This site asks a binder to meet two kinds of chemistry at once: greasy leucine, valine and proline side chains, and a scatter of arginines, acidic residues and backbone groups that need polar partners once water is displaced. The target is a DUF3052 domain-containing protein from the Terrabacteria group, possibly a single domain of it, and the binder is a 120-residue nanobody. Every structure and binding effect described here is computed, not measured.

Target sequence: MSDPPAAAGKLQLQSGQTVALLNCPRALERTLLNDVDGLRRMDRDPASADAVIAFVIRSDELSTVARPAIDAGRRDALAWLAYPKGGRLGTDLNRDSLRAALEADGVQPVRQVALDDVWSALRLRPR

Starting nanobody: QVQLQESGGGLVQAGGSLRLSCAASGSTSSLYSMGWYRQAPGKQRELVAHSFSGGFTVYADSVKGRFTISRDNAKNTVYLQMNSLKPEDTAVYYCNAAERGEPIAGGKYWGQGTQVTVSS

Predicted structure:
Amino acid sequence: MSDPPAAAGKLQLQSGQTVALLNCPRALERTLLNDVDGLRRMDRDPASADAVIAFVIRSDELSTVARPAIDAGRRDALAWLAYPKGGRLGTDLNRDSLRAALEADGVQPVRQVALDDVWSALRLRPR
Amino acid sequence: QVQLQESGGGLVQAGGSLRLSCAASGSTSSLYSMGWYRQAPGKQRELVAHSFSGGFTVYADSVKGRFTISRDNAKNTVYLQMNSLKPEDTAVYYCNAAERGEPIAGGKYWGQGTQVTVSS
Repeated sequence: MSDPPAAAGKLQLQSGQTVALLNCPRALERTLLNDVDGLRRMDRDPASADAVIAFVIRSDELSTVARPAIDAGRRDALAWLAYPKGGRLGTDLNRDSLRAALEADGVQPVRQVALDDVWSALRLRPR
Repeated sequence: QVQLQESGGGLVQAGGSLRLSCAASGSTSSLYSMGWYRQAPGKQRELVAHSFSGGFTVYADSVKGRFTISRDNAKNTVYLQMNSLKPEDTAVYYCNAAERGEPIAGGKYWGQGTQVTVSS
């Protein structure tokens, strides 16, 4: 049995991919970029990125910083929505309220992974 | 420590254009996003557009193709070019700014608003 995979492996990030990391905390950003050689940032054009991961803390951010990740989920790209675990960072988000909001916007969470002690991520696919 | 000042609102005929400006001052080095919300009387405040560090932008569906957000980082100023204005664009427009790693929508810093009125 191996150790749990690093956060980048849980997000299915691979060497040479383009990635948009939207509102990603600095420490986790550094970890993700160190875990996978040759990731290229595409934050300026998330629609063209191989992977889009948006970090949201409050439900009203689903219409702003989360938008490119939700759009990526609709087109079945590698899309993740990360949110704080257990009410941390003052979040009003949880898996149930996120599922309802995401499904209203044409995507569904199909997998959840823990990135660290603070953040979980939901893999988004078309509804 | 961050203050936002909007300008550029006014009265314009339908089909016309306006350009809004929002200048940020104070401790601006930590800002991640700057953008615009609007509120018409009796309605909830709604997103218009946001510009994020790294350059991507988000627009409300109702303004796509008509409004353009841009950002001058040297002046800590964001602009909203509003073309093909419609009466339903009439609202108070609020500048909003947020820091990286903290809540963005409904964020920490808001301007006082500038009125845009579009007559038919």

Numbering runs sequentially along each chain, not by an antibody scheme. Each variant is built on the running best and compared with it.

## Y32R in CDR1

The binder's Tyr32 rests against target Asn23 and hydrogen-bonds to its backbone. If we introduce Y32R, should we expect the binder to improve?

No, expect a decline. The variant cannot be placed on the target with confidence, so its contacts are unknown. A flexible, charged arginine probably substitutes poorly for a flat ring that both packs and hydrogen-bonds. Tyr32 stays.

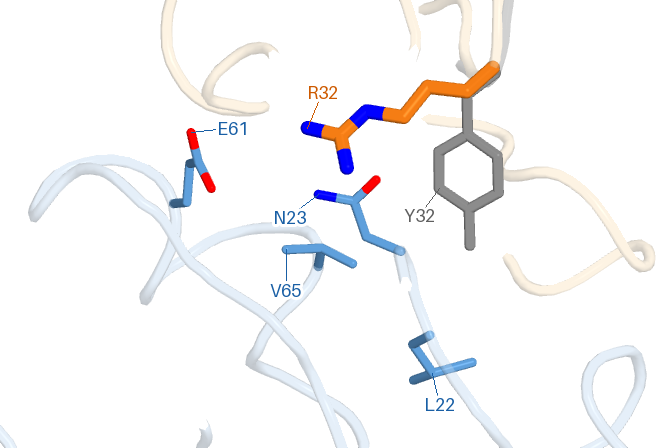
Y32R laid onto the earlier pose near target Leu22, Asn23, Glu61 and Val65, with the old side chain gray, the new one orange and target residues blue. Here and below, any dashes link polar atoms that lie close in one sampled model; the description keeps to bonds found in a majority of the models.

## G54N in CDR2

The binder's Gly54 makes a backbone-to-backbone hydrogen bond with target Arg44. Is G54N predicted to be harmful or helpful to the complex?

Very harmful, and no reliable pose emerges. Glycine allows tight turns and close approach between backbones, and an added side chain may interfere with either. Gly54 is kept.

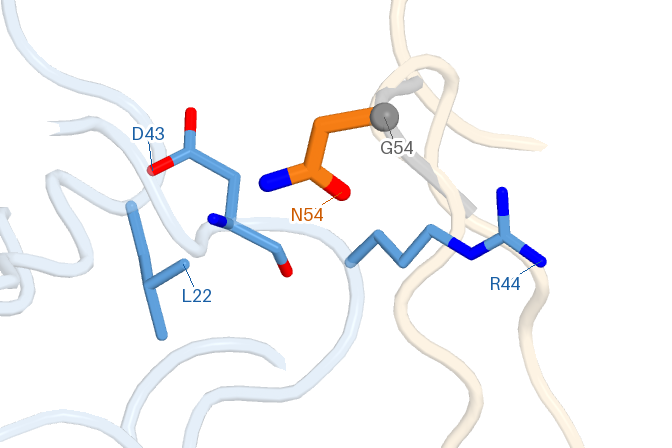
G54N laid onto the earlier pose, with target Leu22, Asp43 and Arg44.

## F56K in CDR2

The binder's Phe56 sits against target Leu22, Pro46, Val65 and Pro68. In short, what is the expected effect of F56K on binding?

It is expected to diminish binding greatly. The modelled complex is too uncertain to read, but lysine would bring a charge to a nonpolar patch and lacks the ring's broad face. The change is dropped.

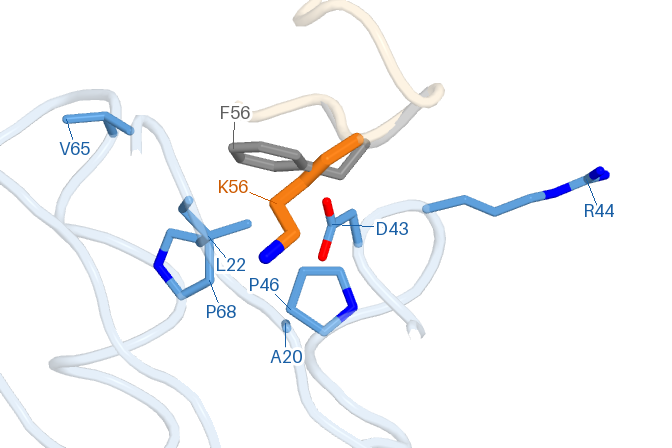
F56K laid onto the earlier pose, with target residues including Leu22, Pro46, Val65 and Pro68.

## A105N in CDR3

The binder's Ala105 touches only target Asp60. What does A105N do to predicted affinity?

It raises it. Asn105 hydrogen-bonds to the target's Asp60 backbone and to Thr64, and lies against both of them and Glu61. A short amide seems well matched to these polar groups. Elsewhere, binder Tyr32 gains contact with target Leu22 and binder Glu102 bonds through its backbone to target Asn23, while binder Arg100 loses a hydrogen bond to the target's Cys24 backbone. This variant becomes the running best.

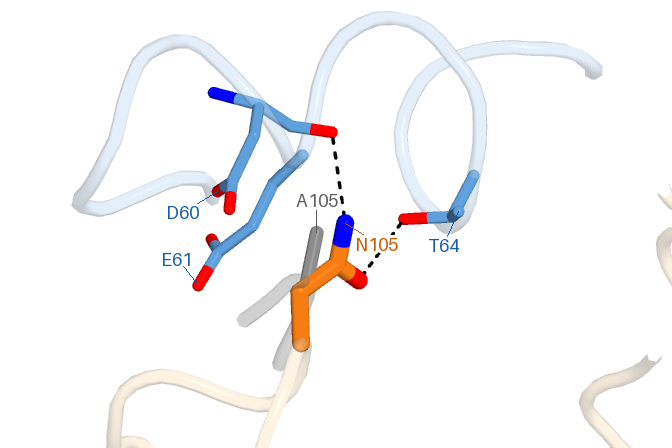
A105N with target Asp60, Glu61 and Thr64.

## G101N in CDR3

The backbone of binder Gly101 hydrogen-bonds to target Asn23. Is any binding penalty predicted from G101N?

Yes, a penalty. Asn101 keeps that bond, adds another to the Asn23 backbone and touches target Pro25, while binder Leu47 gains contact with target Thr64. However, binder Arg100 loses its contact with target Cys24 and its salt bridge with Glu29, and binder Tyr32 leaves target Leu22. The new side chain may gain its contacts at its neighbours' expense. Gly101 remains.

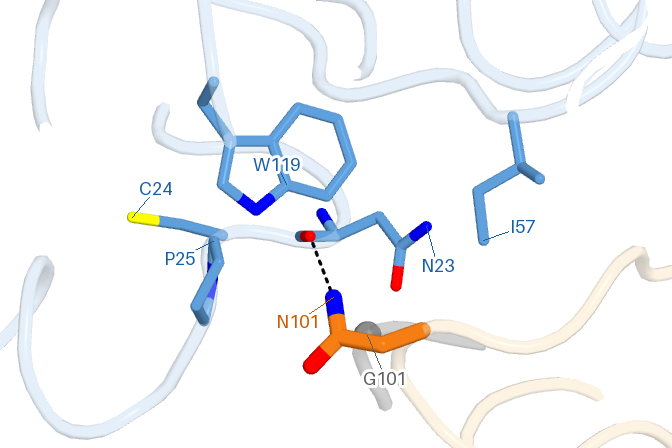
G101N with target Asn23, Cys24, Pro25, Ile57 and Trp119.

## I104F in CDR3

The binder's Ile104 nestles against target Asn23 and Glu61, and its backbone hydrogen-bonds to Glu61. Is it correct to say that the I104F variant outperforms the running best in predicted binding?

Incorrect; it underperforms by a wide margin and finds no dependable pose. Both side chains are hydrophobic, so the likely trouble is shape, with a larger, rigid ring failing to fit. Ile104 is retained.

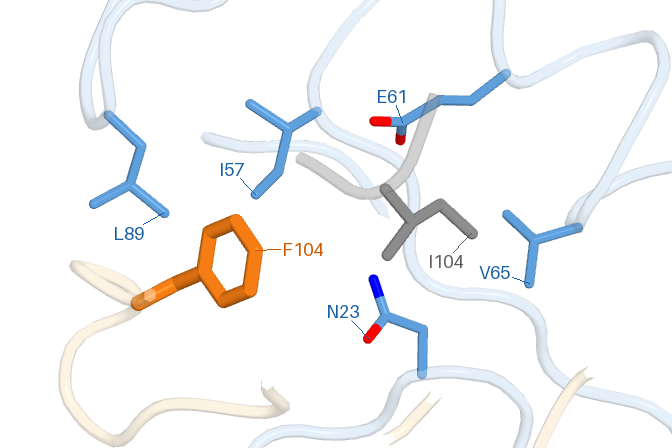
I104F laid onto the earlier pose, with target Asn23, Ile57, Glu61, Val65 and Leu89.

## R100P in CDR3

The binder's Arg100 lies along target Cys24 and Arg26 and forms a salt bridge with Glu29, though it is also near the like charges of Arg26 and Arg41. With R100P, should we expect the binder to improve?

No, expect it to weaken. Pro100 touches only target Arg26, although binder Gly101 gains a backbone-to-backbone bond with target Asn23. Relief from repulsion apparently does not repay the loss of arginine's reach and contacts. The running best is unchanged.

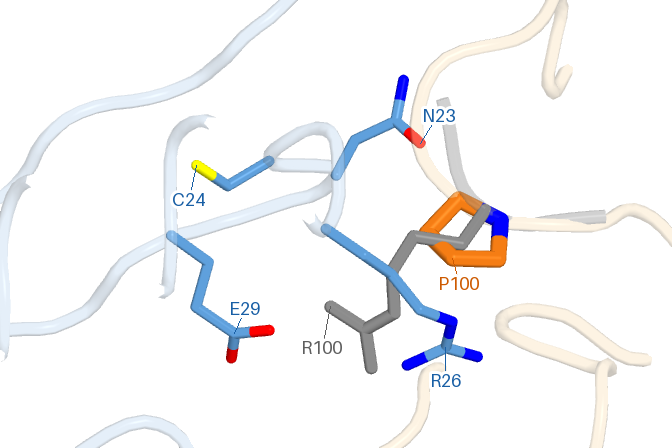
R100P with target Asn23, Cys24, Arg26 and Glu29.

## E102T in CDR3

The binder's Glu102 engages the target only through a backbone hydrogen bond to Asn23. Is E102T harmful or helpful to the modelled complex?

Helpful. Thr102 makes the same bond and nothing new, so the contacts do not explain the gain. Perhaps a branched side chain steadies the loop, or an unpaired charge is better removed. E102T joins A105N in the running best.

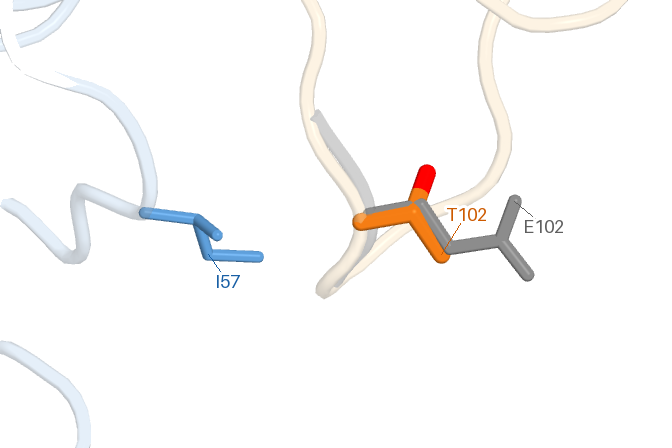
E102T with target Ile57.

## F56S in CDR2

In the running best, binder Phe56 covers target Pro46 and Pro68. Briefly, what effect should F56S have on binding?

It is expected to diminish binding sharply. Ser56 still touches Pro46 but no longer reaches Pro68. A small polar side chain probably leaves much of the greasy patch uncovered, so this change is not kept.

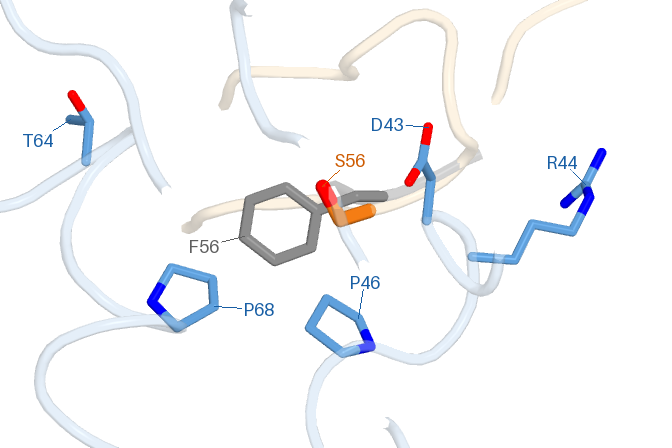
F56S with target Asp43, Arg44, Pro46, Thr64 and Pro68.

## R100K in CDR3

The binder's Arg100 now runs along target Cys24, Pro25 and Arg26, still paired with Glu29 and close to the positive Arg26 and Arg41. What does R100K do to predicted affinity?

It lowers it steeply, leaving no trustworthy pose. Positive charge alone evidently is not enough, and arginine's flat guanidinium group, with its several hydrogen-bond donors, may be what matters. The contacts cannot say why lysine costs more than proline. Arg100 stays.

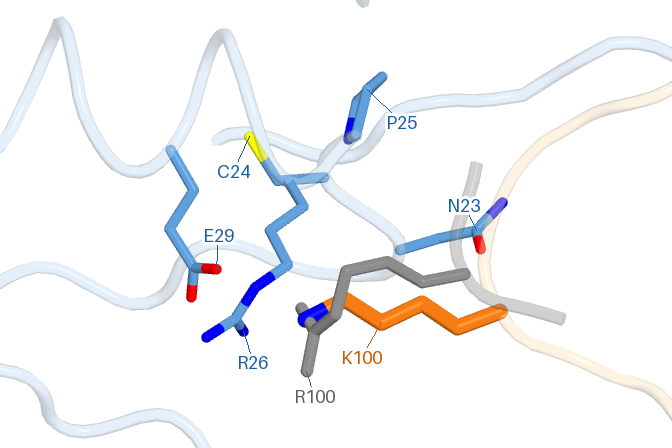
R100K with target Asn23, Cys24, Pro25, Arg26 and Glu29.

## N105L in CDR3

The binder's Asn105 contacts target Asp60, Glu61 and Thr64, hydrogen-bonding to the Asp60 backbone and to Thr64. Should we expect a binding penalty from N105L?

Yes, a heavy one. Leu105 still leans on Glu61 and Thr64, and its backbone bonds to target Arg58 and Glu61, but both of asparagine's hydrogen bonds are gone. Leucine is similar in size, so the likely fault is nonpolar bulk against groups that need polar partners. Asn105 is kept.

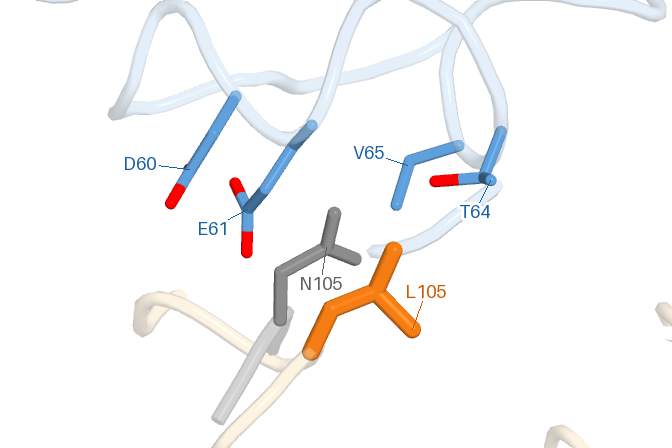
N105L with target Asp60, Glu61, Thr64 and Val65.

## P103E in CDR3

The binder's Pro103 sits on target Ile57 and Arg58. Is it correct that the P103E variant is predicted to bind better than the running best?

Incorrect; it falls far short. The pose shifts, and Glu103 only grazes target Pro25 and Arg26. Binder Arg100 comes away from target Cys24 and Arg26, and binder Thr102 loses its bond to target Asn23. Binder Leu47 and Tyr59 pick up target Thr64 and Arg67 respectively, but binder Lys64 also nears the like-charged Arg67. Proline probably shapes the loop as well as supplying a nonpolar contact, and it stays.

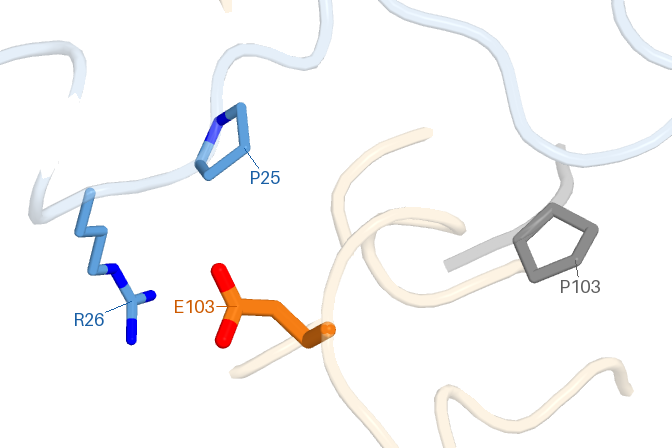
P103E, with the old binder laid onto the new pose, beside target Pro25 and Arg26.

## S53A in CDR2

The binder's Ser53 only brushes target Asp43. If we introduce S53A, should we expect stronger binding?

No, expect a large decline. Ala53 has no lasting contact with the target, and the pose moves. Binder Leu47, Val58 and Ile104 gain contacts with target Thr64, Arg67 and Arg58 respectively, but CDR3 loses its links to target Glu29 and, from Thr102 and Pro103, to Asn23 and Ile57. Serine's faint contact hardly explains this; its hydroxyl may support the shape of CDR2. The change is discarded.

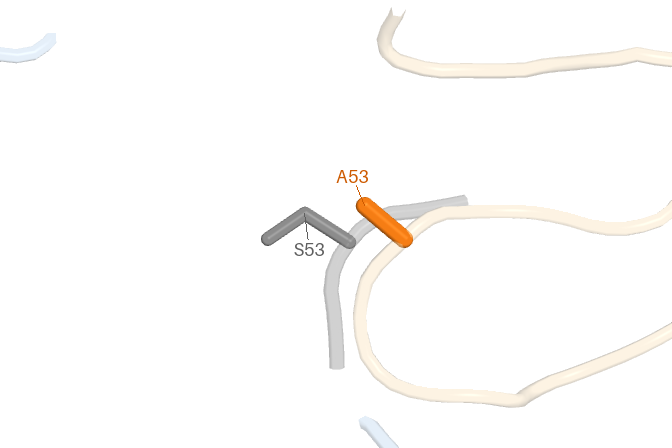
S53A, with no target residue close enough to be drawn.

## S53G in CDR2

Binder Ser53, with its faint touch on target Asp43, is still in place. Is S53G predicted to help or harm the complex?

It is predicted to harm it greatly. Gly53 makes no persistent contact. Binder Leu47, Val58 and Tyr59 gain contacts around target Thr64 and Arg67, while binder Pro103 leaves target Ile57 and Arg58 and binder Thr102 loses its bond to target Asn23. Alanine and glycine both lack the hydroxyl, which fits a structural role without proving one. Ser53 remains.

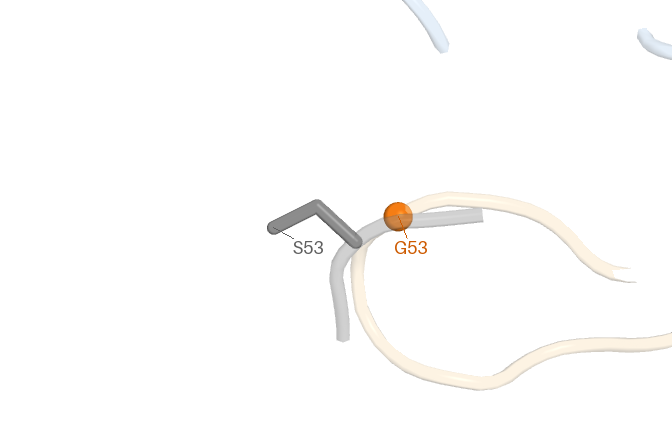
S53G, with no target residue close enough to be drawn.

## N105A in CDR3

Binder Asn105 hydrogen-bonds to the target's Asp60 backbone and Thr64, and touches Glu61. What is the expected effect of N105A, which restores the original residue with Thr102 now present?

It is expected to diminish binding. Ala105 touches Asp60 and Glu61 but makes neither hydrogen bond and misses Thr64. This supports the amide as the source of the earlier gain. Alanine costs less than leucine, perhaps because it covers less polar surface. Asn105 is retained.

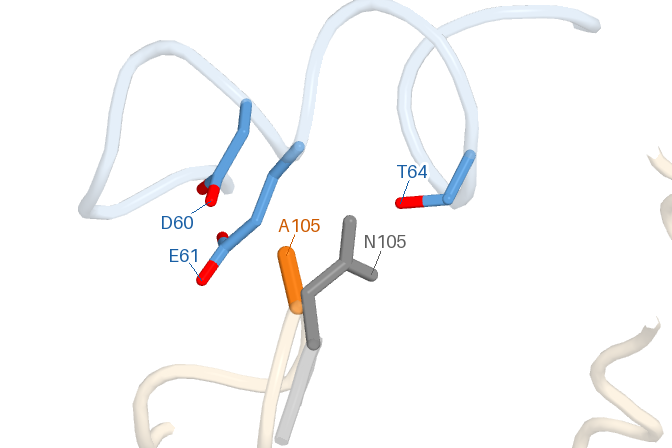
N105A with target Asp60, Glu61 and Thr64.

## F56Y in CDR2

The ring of binder Phe56 lies over target Pro46 and Pro68. What does F56Y do to predicted affinity?

It raises it. Tyr56 keeps both prolines and also contacts target Leu22. Its hydroxyl shows no hydrogen bond to the target, so the gain may come from better seating of the ring that lysine and serine lack. The change is carried forward.

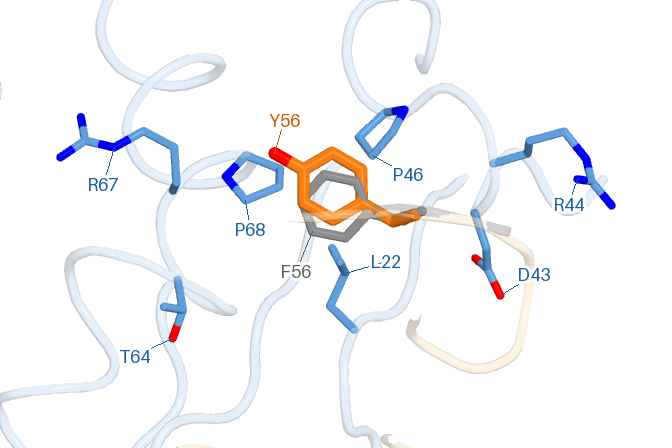
F56Y with target residues including Leu22, Pro46 and Pro68.

## What this target wants

The best design overall carries F56Y/E102T/A105N. It is predicted to bind far better than the start, with a confidently modelled interface.

Its sequence: QVQLQESGGGLVQAGGSLRLSCAASGSTSSLYSMGWYRQAPGKQRELVAHSFSGGYTVYADSVKGRFTISRDNAKNTVYLQMNSLKPEDTAVYYCNAAERGTPINGGKYWGQGTQVTVSS

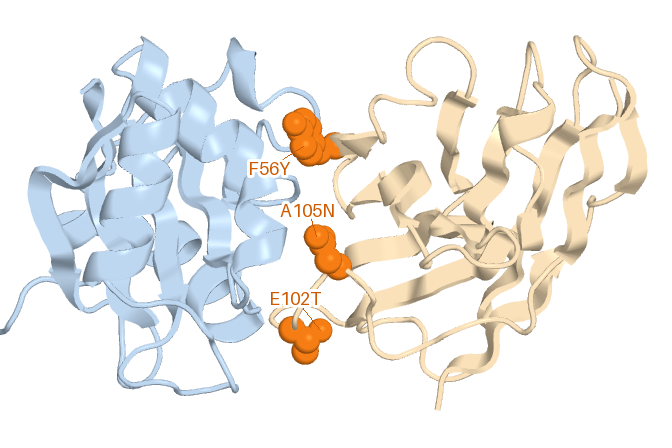
The whole final complex, with the target pale blue, the binder pale orange and side chains that differ from the start as orange spheres.

The predictions favor an aromatic ring at binder position 56, with tyrosine the best tried, over the target's Leu22, Pro46 and Pro68. Binder Phe52 and Val58 add contacts with target Val65 and Thr64, though neither was varied. At binder position 105 they favor a short amide that hydrogen-bonds to the target's Asp60 backbone and Thr64.

Around target Asn23 to Arg26, they favor binder Tyr32 and Arg100, which combine packing with hydrogen bonds to the target's backbone; the salt bridge to Glu29 does not appear in the final model. Binder Gly54, Gly101, Thr102 and Ile104 bond through their own backbones, while Pro103 rests on target Ile57 and Arg58. Binder Ser53 is favored despite scarcely meeting the target.

The predictions argue against charged or small polar residues at binder position 56, nonpolar ones at 105, asparagine in place of either glycine, a ring at 104 and loss of the hydroxyl at 53. They also disfavor arginine at 32, glutamate at 103, and proline or even the similarly charged lysine at 100.